The target is the TAP-like protein from Brevibacillus centrosporus.

Target sequence: MPRVLTITLLATTNFAPDLPPMEEKVIQYFTQAAEIDWTKEEVVIAFTVGKWKVLAGSKHPFEEKRINELAVEEVKRSQNIASMNNHGLVTGGESYLVRTGEIDVPTLVIHGTEDPIIPYAHGVALAQAIGKAELLTLEGTGHELHQKDWVCIIEAISKHSIKHRNTQ

Starting minibinder: RRRRRFRFLAADFFPGLVGRFELTFEFEDDEEINEEELRKRLRAFFEEAAAFGDVMIVLFEDDDDD

Predicted complex (target, then binder):
Amino acid sequence: MPRVLTITLLATTNFAPDLPPMEEKVIQYFTQAAEIDWTKEEVVIAFTVGKWKVLAGSKHPFEEKRINELAVEEVKRSQNIASMNNHGLVTGGESYLVRTGEIDVPTLVIHGTEDPIIPYAHGVALAQAIGKAELLTLEGTGHELHQKDWVCIIEAISKHSIKHRNTQ
Amino acid sequence: RRRRRFRFLAADFFPGLVGRFELTFEFEDDEEINEEELRKRLRAFFEEAAAFGDVMIVLFEDDDDD
């Protein structure tokens, strides 16, 4: 069995009670899902682009051309994944999300301050629940992996991993 | 003696954990593990993962049989 040396948790939650719920604009957007024609690929792609627009923060411009290209890939992936019954991520990833108090290795938590689906307080709570956690705050970032945040995120993961590469 | 690896797990959080993407890369020697090489490989992962979703877990693991 591999031994985990470090963990990085990005834009996620441990589902702790009494944390802020997702913002109303997100709820309202997904309520529209019942009204679109899911059989028309171009409609589903447009809905997906609108999803990312609702989730975006104020720090970085909304890169519509790039997001449209990513939405095409996302829609195609969703069609393929509906035929897959794989729980591998649940075994490896989900157990860390539901058992954060049991995490005893150095952990880097990364969270945007304008995340409307998993509000920033979730990232703070996650970092507080894990005894060896560091928190990287992405000021102005939404629930997104914006390309302009990549350098900051990658440097943080790299430094954290190198710092703790000899943890026994 | 030690082999190290990174497992990158990305998935759409909504609706649930649909659409999984996993990338693994391994280092044969600890000397390969440096900031420049990690930066390069993490960038490549983000290029592939950008279309997958919004929940991301990175595991740095020791894969030795101790």
């Amino acid at each position: 069995m591999p031994r985990v040396l470090t963990i990085t948790l990005l834009a996620t939650t441990n589902f702790a009670p009494d944390l802020p719920p997702m913002e109303e604009k997100v709820i309202q957007y997904f309520t529209q899902a019942a009204e679109i024609d899911w059989t028309k690929e171009e409609v589903v792609i447009a809905f997906t682009v609108g999803k990312w627009k609702v989730l975006a923060g104020s720090k970085h411009p909304f890169e519509e051309k790039r997001i449209n290209e990513l939405a095409v890939e996302e829609v195609k992936r969703s069609q393929n994944i509906a035929s897959m019954n794989n729980h591998g991520l649940v075994t490896g990833g989900e157990s860390y999300l539901v058992r954060t108090g049991e995490i005893d290795v150095p952990t880097l938590v990364i969270h945007g301050t304008e995340d409307p689906i998993i509000p920033y307080a979730h990232g703070v709570a996650l970092a507080q629940a894990i005894g060896k956690a560091e928190l990287l705050t992405l000021e102005g970032t939404g629930h997104e992996l914006h390309q302009k945040d990549w350098v900051c995120i990658i440097e943080a993961i790299s430094k954290h991993s190198i710092k703790h590469r000899n943890t026994q | 003696r030690r082999r190290r690896r990174f497992r990158f797990l990305a998935a759409d959080f909504f609706p649930g954990l649909v659409g999984r993407f996993e990338l693994t890369f391994e280092f044969e020697d600890d000397e390969e593990i440096n900031e420049e090489e990690l930066r390069k490989r993490l960038r490549a992962f983000f290029e592939e993962a950008a279309a997958f979703g919004d929940v991301m877990i990175v595991l740095f693991e020791d894969d030795d049989d101790d």

Every structure and binding outcome here was computed, and none was measured.

The first mutant was F60N/E61Q, on the binder's third strand. F60 made backbone hydrogen bonds with target L5 and T6 and packed on S161 and R165, while E61 touched target P2 and V4. When the pair was introduced, predicted binding weakened. The binder shifted, N60 touched only target V4, and Q61 paired with the target's R3 backbone. Binder M56 lost its pairing with target L10, so the strand was probably less well anchored.

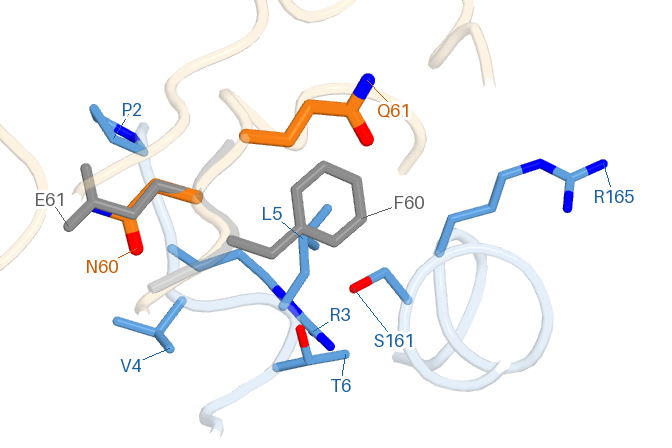
F60N/E61Q beside target R3, V4, L5 and T6, with old side chains gray, new ones orange and target residues blue. In every panel, a dashed line is a polar contact in that particular model; the description keeps to bonds found in a majority of the models.

In R5S/L38D/L42E, strand residue R5 had touched target P2, and the two helix leucines had covered target I154, I157, S158 and I162. This mutant was predicted to bind more loosely. The pose moved, S5 and D38 made no lasting contact, and E42 hydrogen-bonded to target S158. Carboxylates were probably poor partners for so hydrophobic a surface.

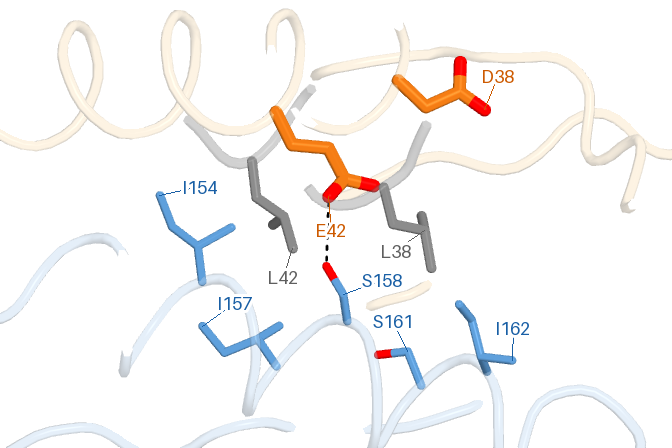
L38D and L42E near target I154, I157, S158 and I162.

F14I/M56I replaced a loop residue resting on target M22 and I117 and a strand residue paired with target L10. Computed binding was higher, and this became the best design so far. I14 had no stable contact, but I56 kept the pairing and also reached target L145. A β-branched residue suits a strand, which may have helped, though neither replacement was tested alone.

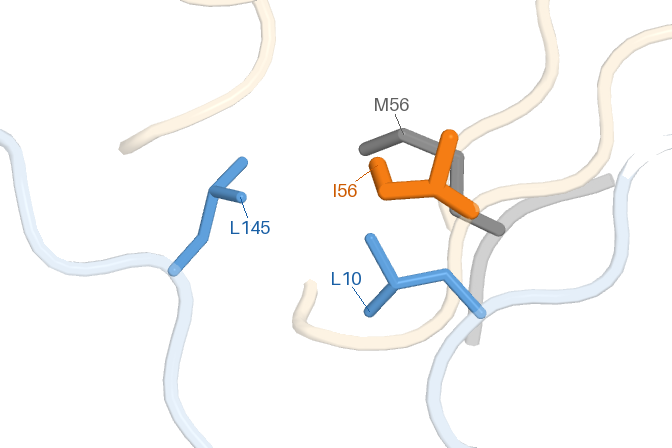
M56I with target L10 and L145.

Next came L17Q/F60E. Loop residue L17 lay on target L97, and F60 still held target L5, T6 and R165. Predicted binding improved, and both replacements were kept. Q17 lost its contact and E60 touched only target P2, but the binder moved, and its V55 now paired with target L10. The strand had apparently slipped by one residue. Unlike the F60N mutant, this one retained an anchor at L10, which may explain the difference.

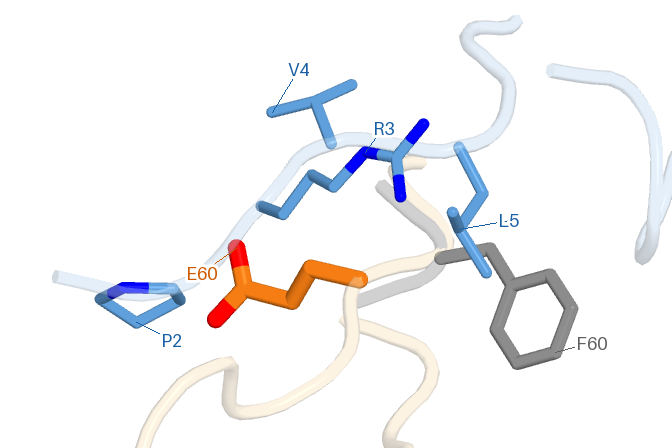
F60E near target P2, R3, V4 and L5, with the old binder laid onto the new pose.

R7H/P15W/L42Q changed a strand arginine with no regular partner, a loop proline grazing target I117, and the leucine on target I154 and I157. The model had it binding far more loosely. H7 stayed idle, W15 packed on target F30, K51 and L55, and Q42 added a hydrogen bond to target S158 while still touching both isoleucines. The added contacts did not explain the loss, though an amide on that hydrophobic patch or the tryptophan's bulk could have been costly.

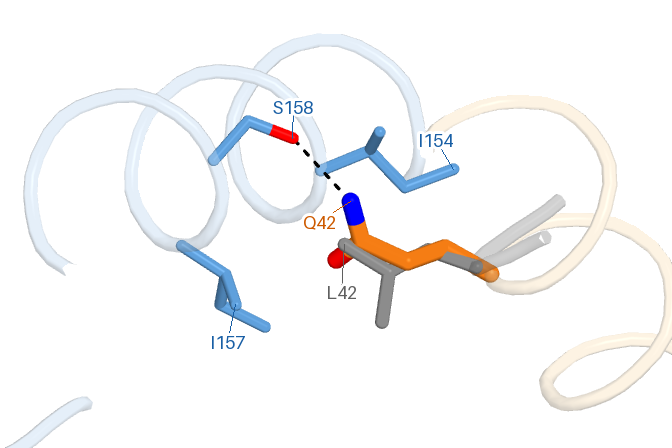
L42Q against target I154, I157 and S158.

In V18P/R39K, loop residue V18 had no consistent contact, while helix residue R39 packed on target I154 and formed a salt bridge with E155. Predicted binding held steady, and the mutant was not adopted. P18 touched target L89, and K39 kept both of arginine's interactions and reached target S158. Either positive side chain seemed to serve.

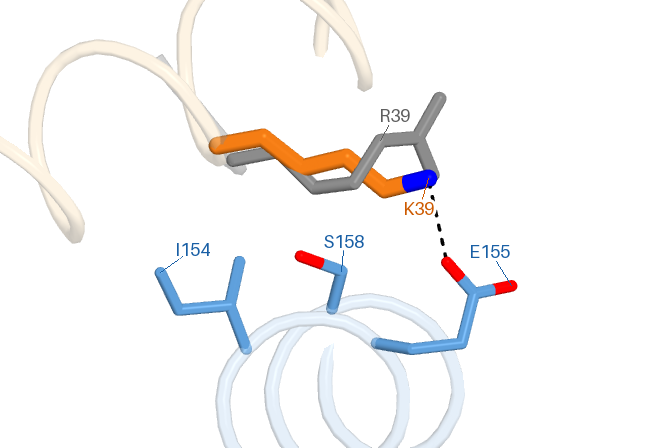
R39K with target I154, E155 and S158.

P15L/D54E replaced the proline near target I117 and a strand aspartate hydrogen-bonded to target H143. With these in place, modelled binding improved, giving a new best design so far. L15 packed on target F30 and I117, and its neighbor I14 gained target F15 and I118. E54 kept the hydrogen bond and packed on target T12 and H143. Better hydrophobic filling and glutamate's longer reach could both have contributed.

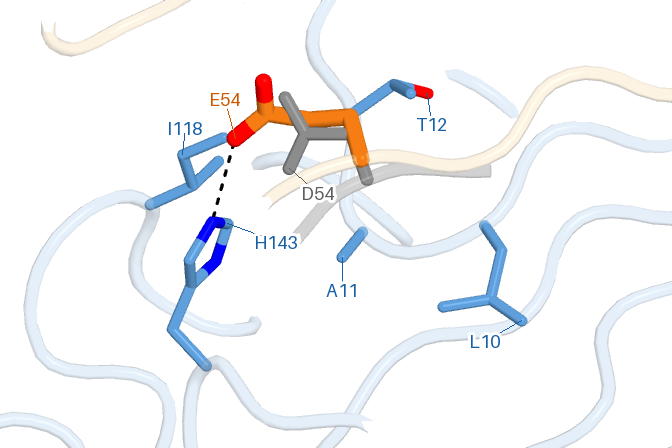
D54E near target T12, I118 and H143.

R39K returned in R39K/G53P, where R39 again bridged to target E155 and the G53 backbone hydrogen-bonded to target H143. The mutant was expected to bind more loosely. K39 behaved as before, whereas P53 packed on target W52, H143 and E144 without the hydrogen bond. Binder E47 also lost its salt bridge to target R66. Since lysine had been tolerated earlier, the rigid proline, which lacks a backbone NH, was the likelier cause.

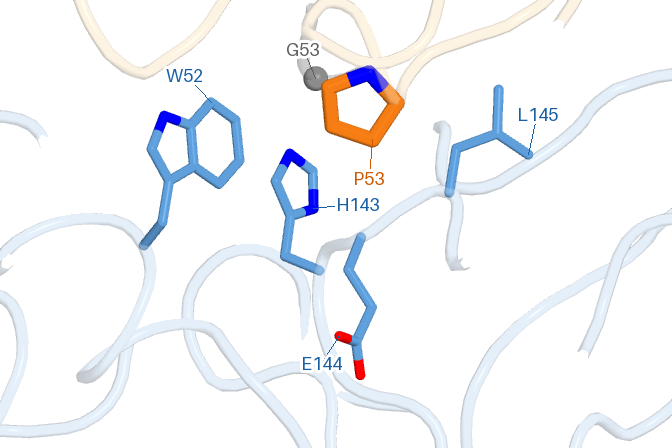
G53P among target W52, H143 and E144.

In A10P/A51L/V55I, strand residue A10 had no regular contact, helix residue A51 brushed target W52, L70, E74 and R77, and V55 paired with target L10. Computed binding was lower. P10 made no contact, L51 packed on target W52, I67, L70 and E74, and I55 added target L145. However, binder G53 and E54 both lost their hydrogen bonds to target H143. The larger leucine may have displaced that segment, or proline may have distorted the first strand.

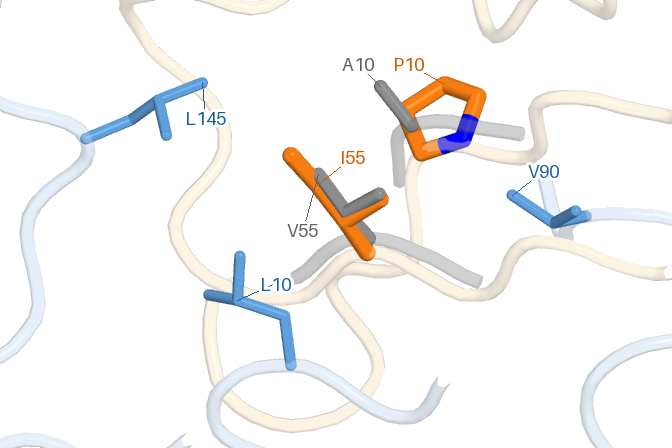
V55I and A10P, with target L10, V90 and L145.

F46Y/F52A/E61M altered three contact residues. Helix residue F46 sat among target L145, W150, I153 and I154, loop residue F52 lay on target R77, and E61 held target R3 by backbone pairing and a salt bridge. Predicted binding weakened sharply. The pose shifted, Y46 kept only target L145 and W150, A52 merely grazed the target, and M61 packed on target P2, R3 and V4 without either polar link. A hydroxyl probably suited the hydrophobic pocket poorly, but the other losses may have mattered as much.

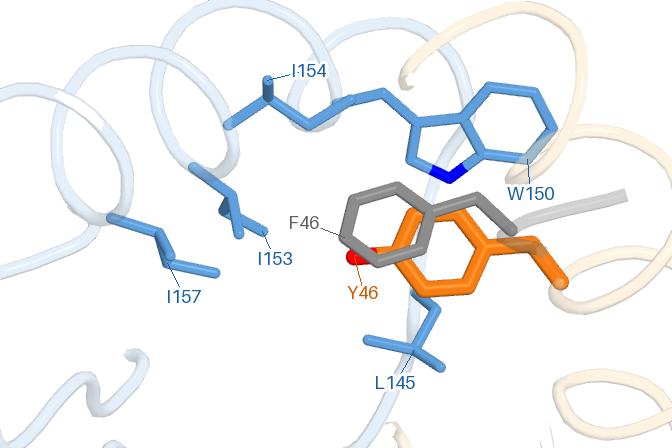
F46Y beside target L145, W150, I153 and I154.

E32Y/L42I changed a loop glutamate skimming target R165 and the leucine on target I154 and I157. It was predicted to bind much like the best design so far, which stayed in place. Y32 found no partner, and I42 kept both contacts, consistent with this patch accepting either aliphatic side chain.

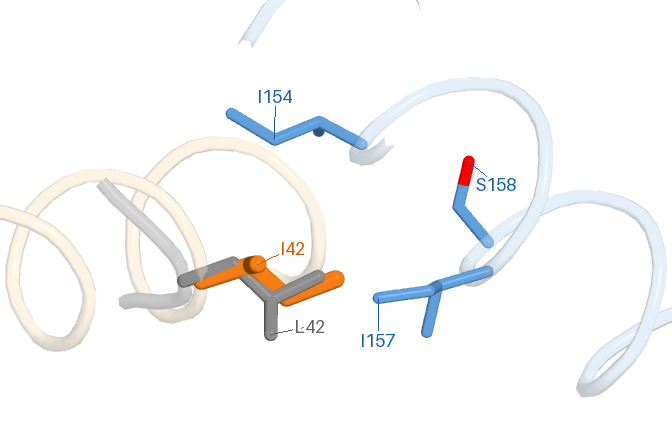
L42I against target I154 and I157.

In R43E/G53R, helix residue R43 only lightly touched target W150 and I154, and G53 had its hydrogen bond to target H143. Computed binding was again level, and neither replacement was kept. E43 packed on target I154. R53 gave up the hydrogen bond, packed on target W52, L55 and H143, and formed a salt bridge with E74, but lay near the positive K51. Gains and losses may have cancelled, and glycine was evidently not essential here.

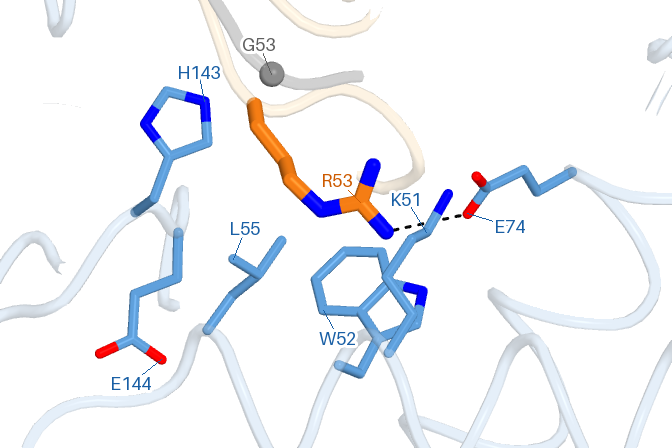
G53R among target K51, W52, L55, E74 and H143.

F6E/I14L/E60K replaced F6 on target S161, I14 on target F15, I117 and I118, and E60 on target P2. Their introduction weakened predicted binding. The binder shifted, E6 lost contact, L14 moved to target M22 and F30, and K60 touched target V4. Binder R4 also let go of target L5 and N166. Any of the three could have unsettled the pose.

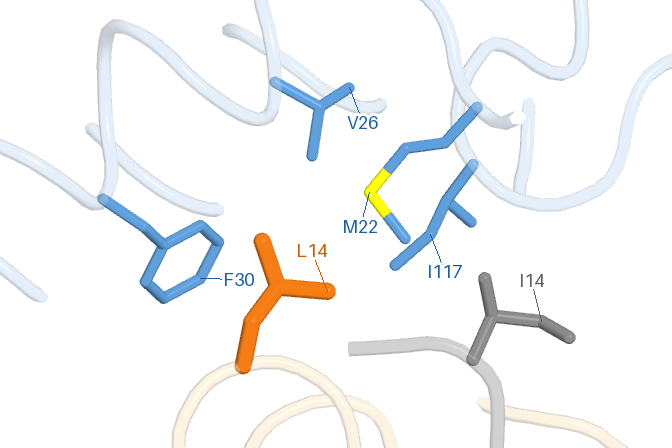
I14L near target M22, F30 and I117, with the old binder laid onto the new pose.

F6L/E32R/E47M changed the same phenylalanine, the glutamate near target R165, and helix residue E47, which bridged to target R66 and packed on W150. This mutant was modelled as the looser binder. L6 and R32 had no lasting contacts. M47 kept target W150 and a backbone hydrogen bond to R66, but a neutral side chain could not form the salt bridge, plausibly part of the cost.

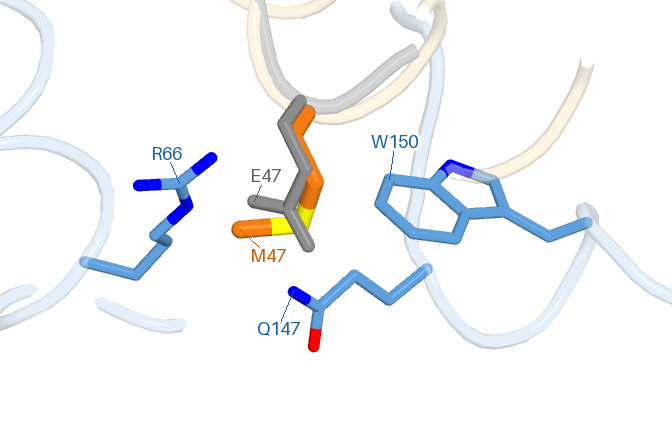
E47M with target R66, Q147 and W150.

In R4I/V18I, strand residue R4 packed on target L5 and hydrogen-bonded to N166, though close to the positive R3, while V18 brushed target S78, I81 and H87. Predicted binding was lower. Neither isoleucine held on to the target, so losing the arginine's contacts probably outweighed any relief of charge repulsion.

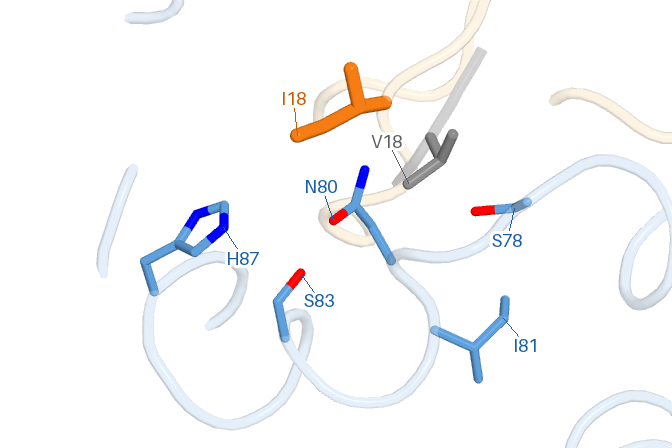
V18I near target S78, I81 and H87.

F6W/A49Q enlarged the residue on target S161 and a helix alanine just touching target L145. Modelled binding weakened greatly. W6 still packed on target S161, and Q49 only skimmed target R66, L70 and L145. Elsewhere, binder E47 lost its salt bridge to target R66, and binder G53 and E54 lost their hydrogen bonds to target H143. The extra bulk may have disturbed the binder's own packing.

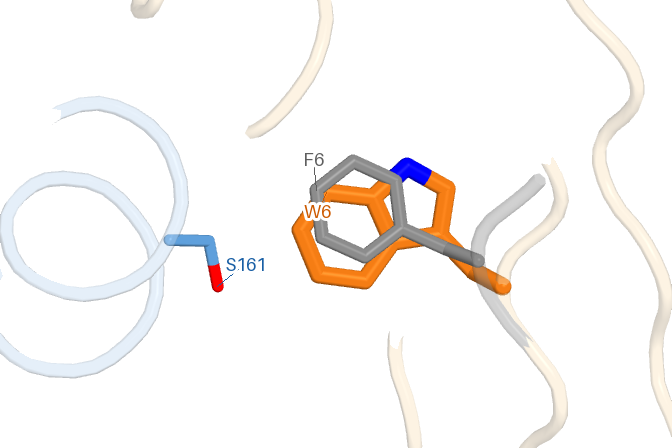
F6W beside target S161.

V18P/V55I/E61R changed the valine near target I81, the valine paired with target L10, and the glutamate bound to target R3. It was predicted to bind more tightly and was kept. P18 packed on target I81, I55 preserved the pairing, and binder A50 gained target L145. R61 kept its backbone bond to target R3 despite trading a salt bridge for like charges, suggesting that the pairing mattered more than the charge. The contacts did not clearly explain the gain, and both V18P and V55I had appeared in mutants that brought no improvement.

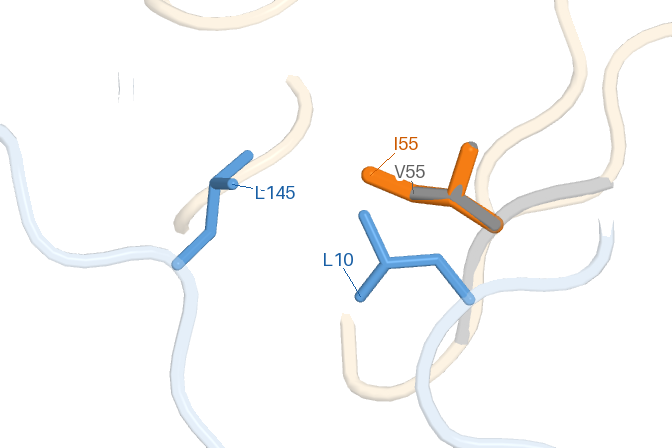
V55I with target L10 and L145.

That mutant was the best overall, carrying F14I/P15L/L17Q/V18P/D54E/V55I/M56I/F60E/E61R. It had a confidently modelled interface and was predicted to bind far better than the starting design.

Final sequence: RRRRRFRFLAADFILGQPGRFELTFEFEDDEEINEEELRKRLRAFFEEAAAFGEIIIVLERDDDDD

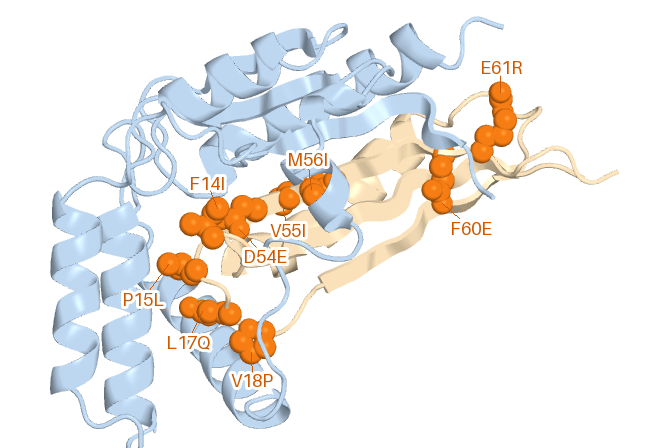
The final complex, with the target pale blue, the binder pale orange and side chains that differ from the start as orange spheres.

The predictions favored a binder that extends the target's sheet, with binder positions 55, 57, 59 and 61 pairing along target L10, T8, T6, L5 and R3, and β-branched hydrophobic residues at 55 to 58. On the binder's helix, they favored F46 in the pocket of target L145, W150, I153 and I154, leucine or isoleucine at 42, a positive residue at 39 for target E155, and glutamate at 47 for target R66. Binder I14 and L15 suited the hydrophobic patch around target F30, I117 and I118, and binder E54 suited target H143.

Most replacements were tested in groups, so the cautions are tentative. The predictions disfavored polar residues at binder positions 38 and 42, proline at 53, larger residues at 49 and 51, and replacing R4, F6 or F46. Extra packing did not appear to compensate when both hydrogen bonds to target H143 were lost.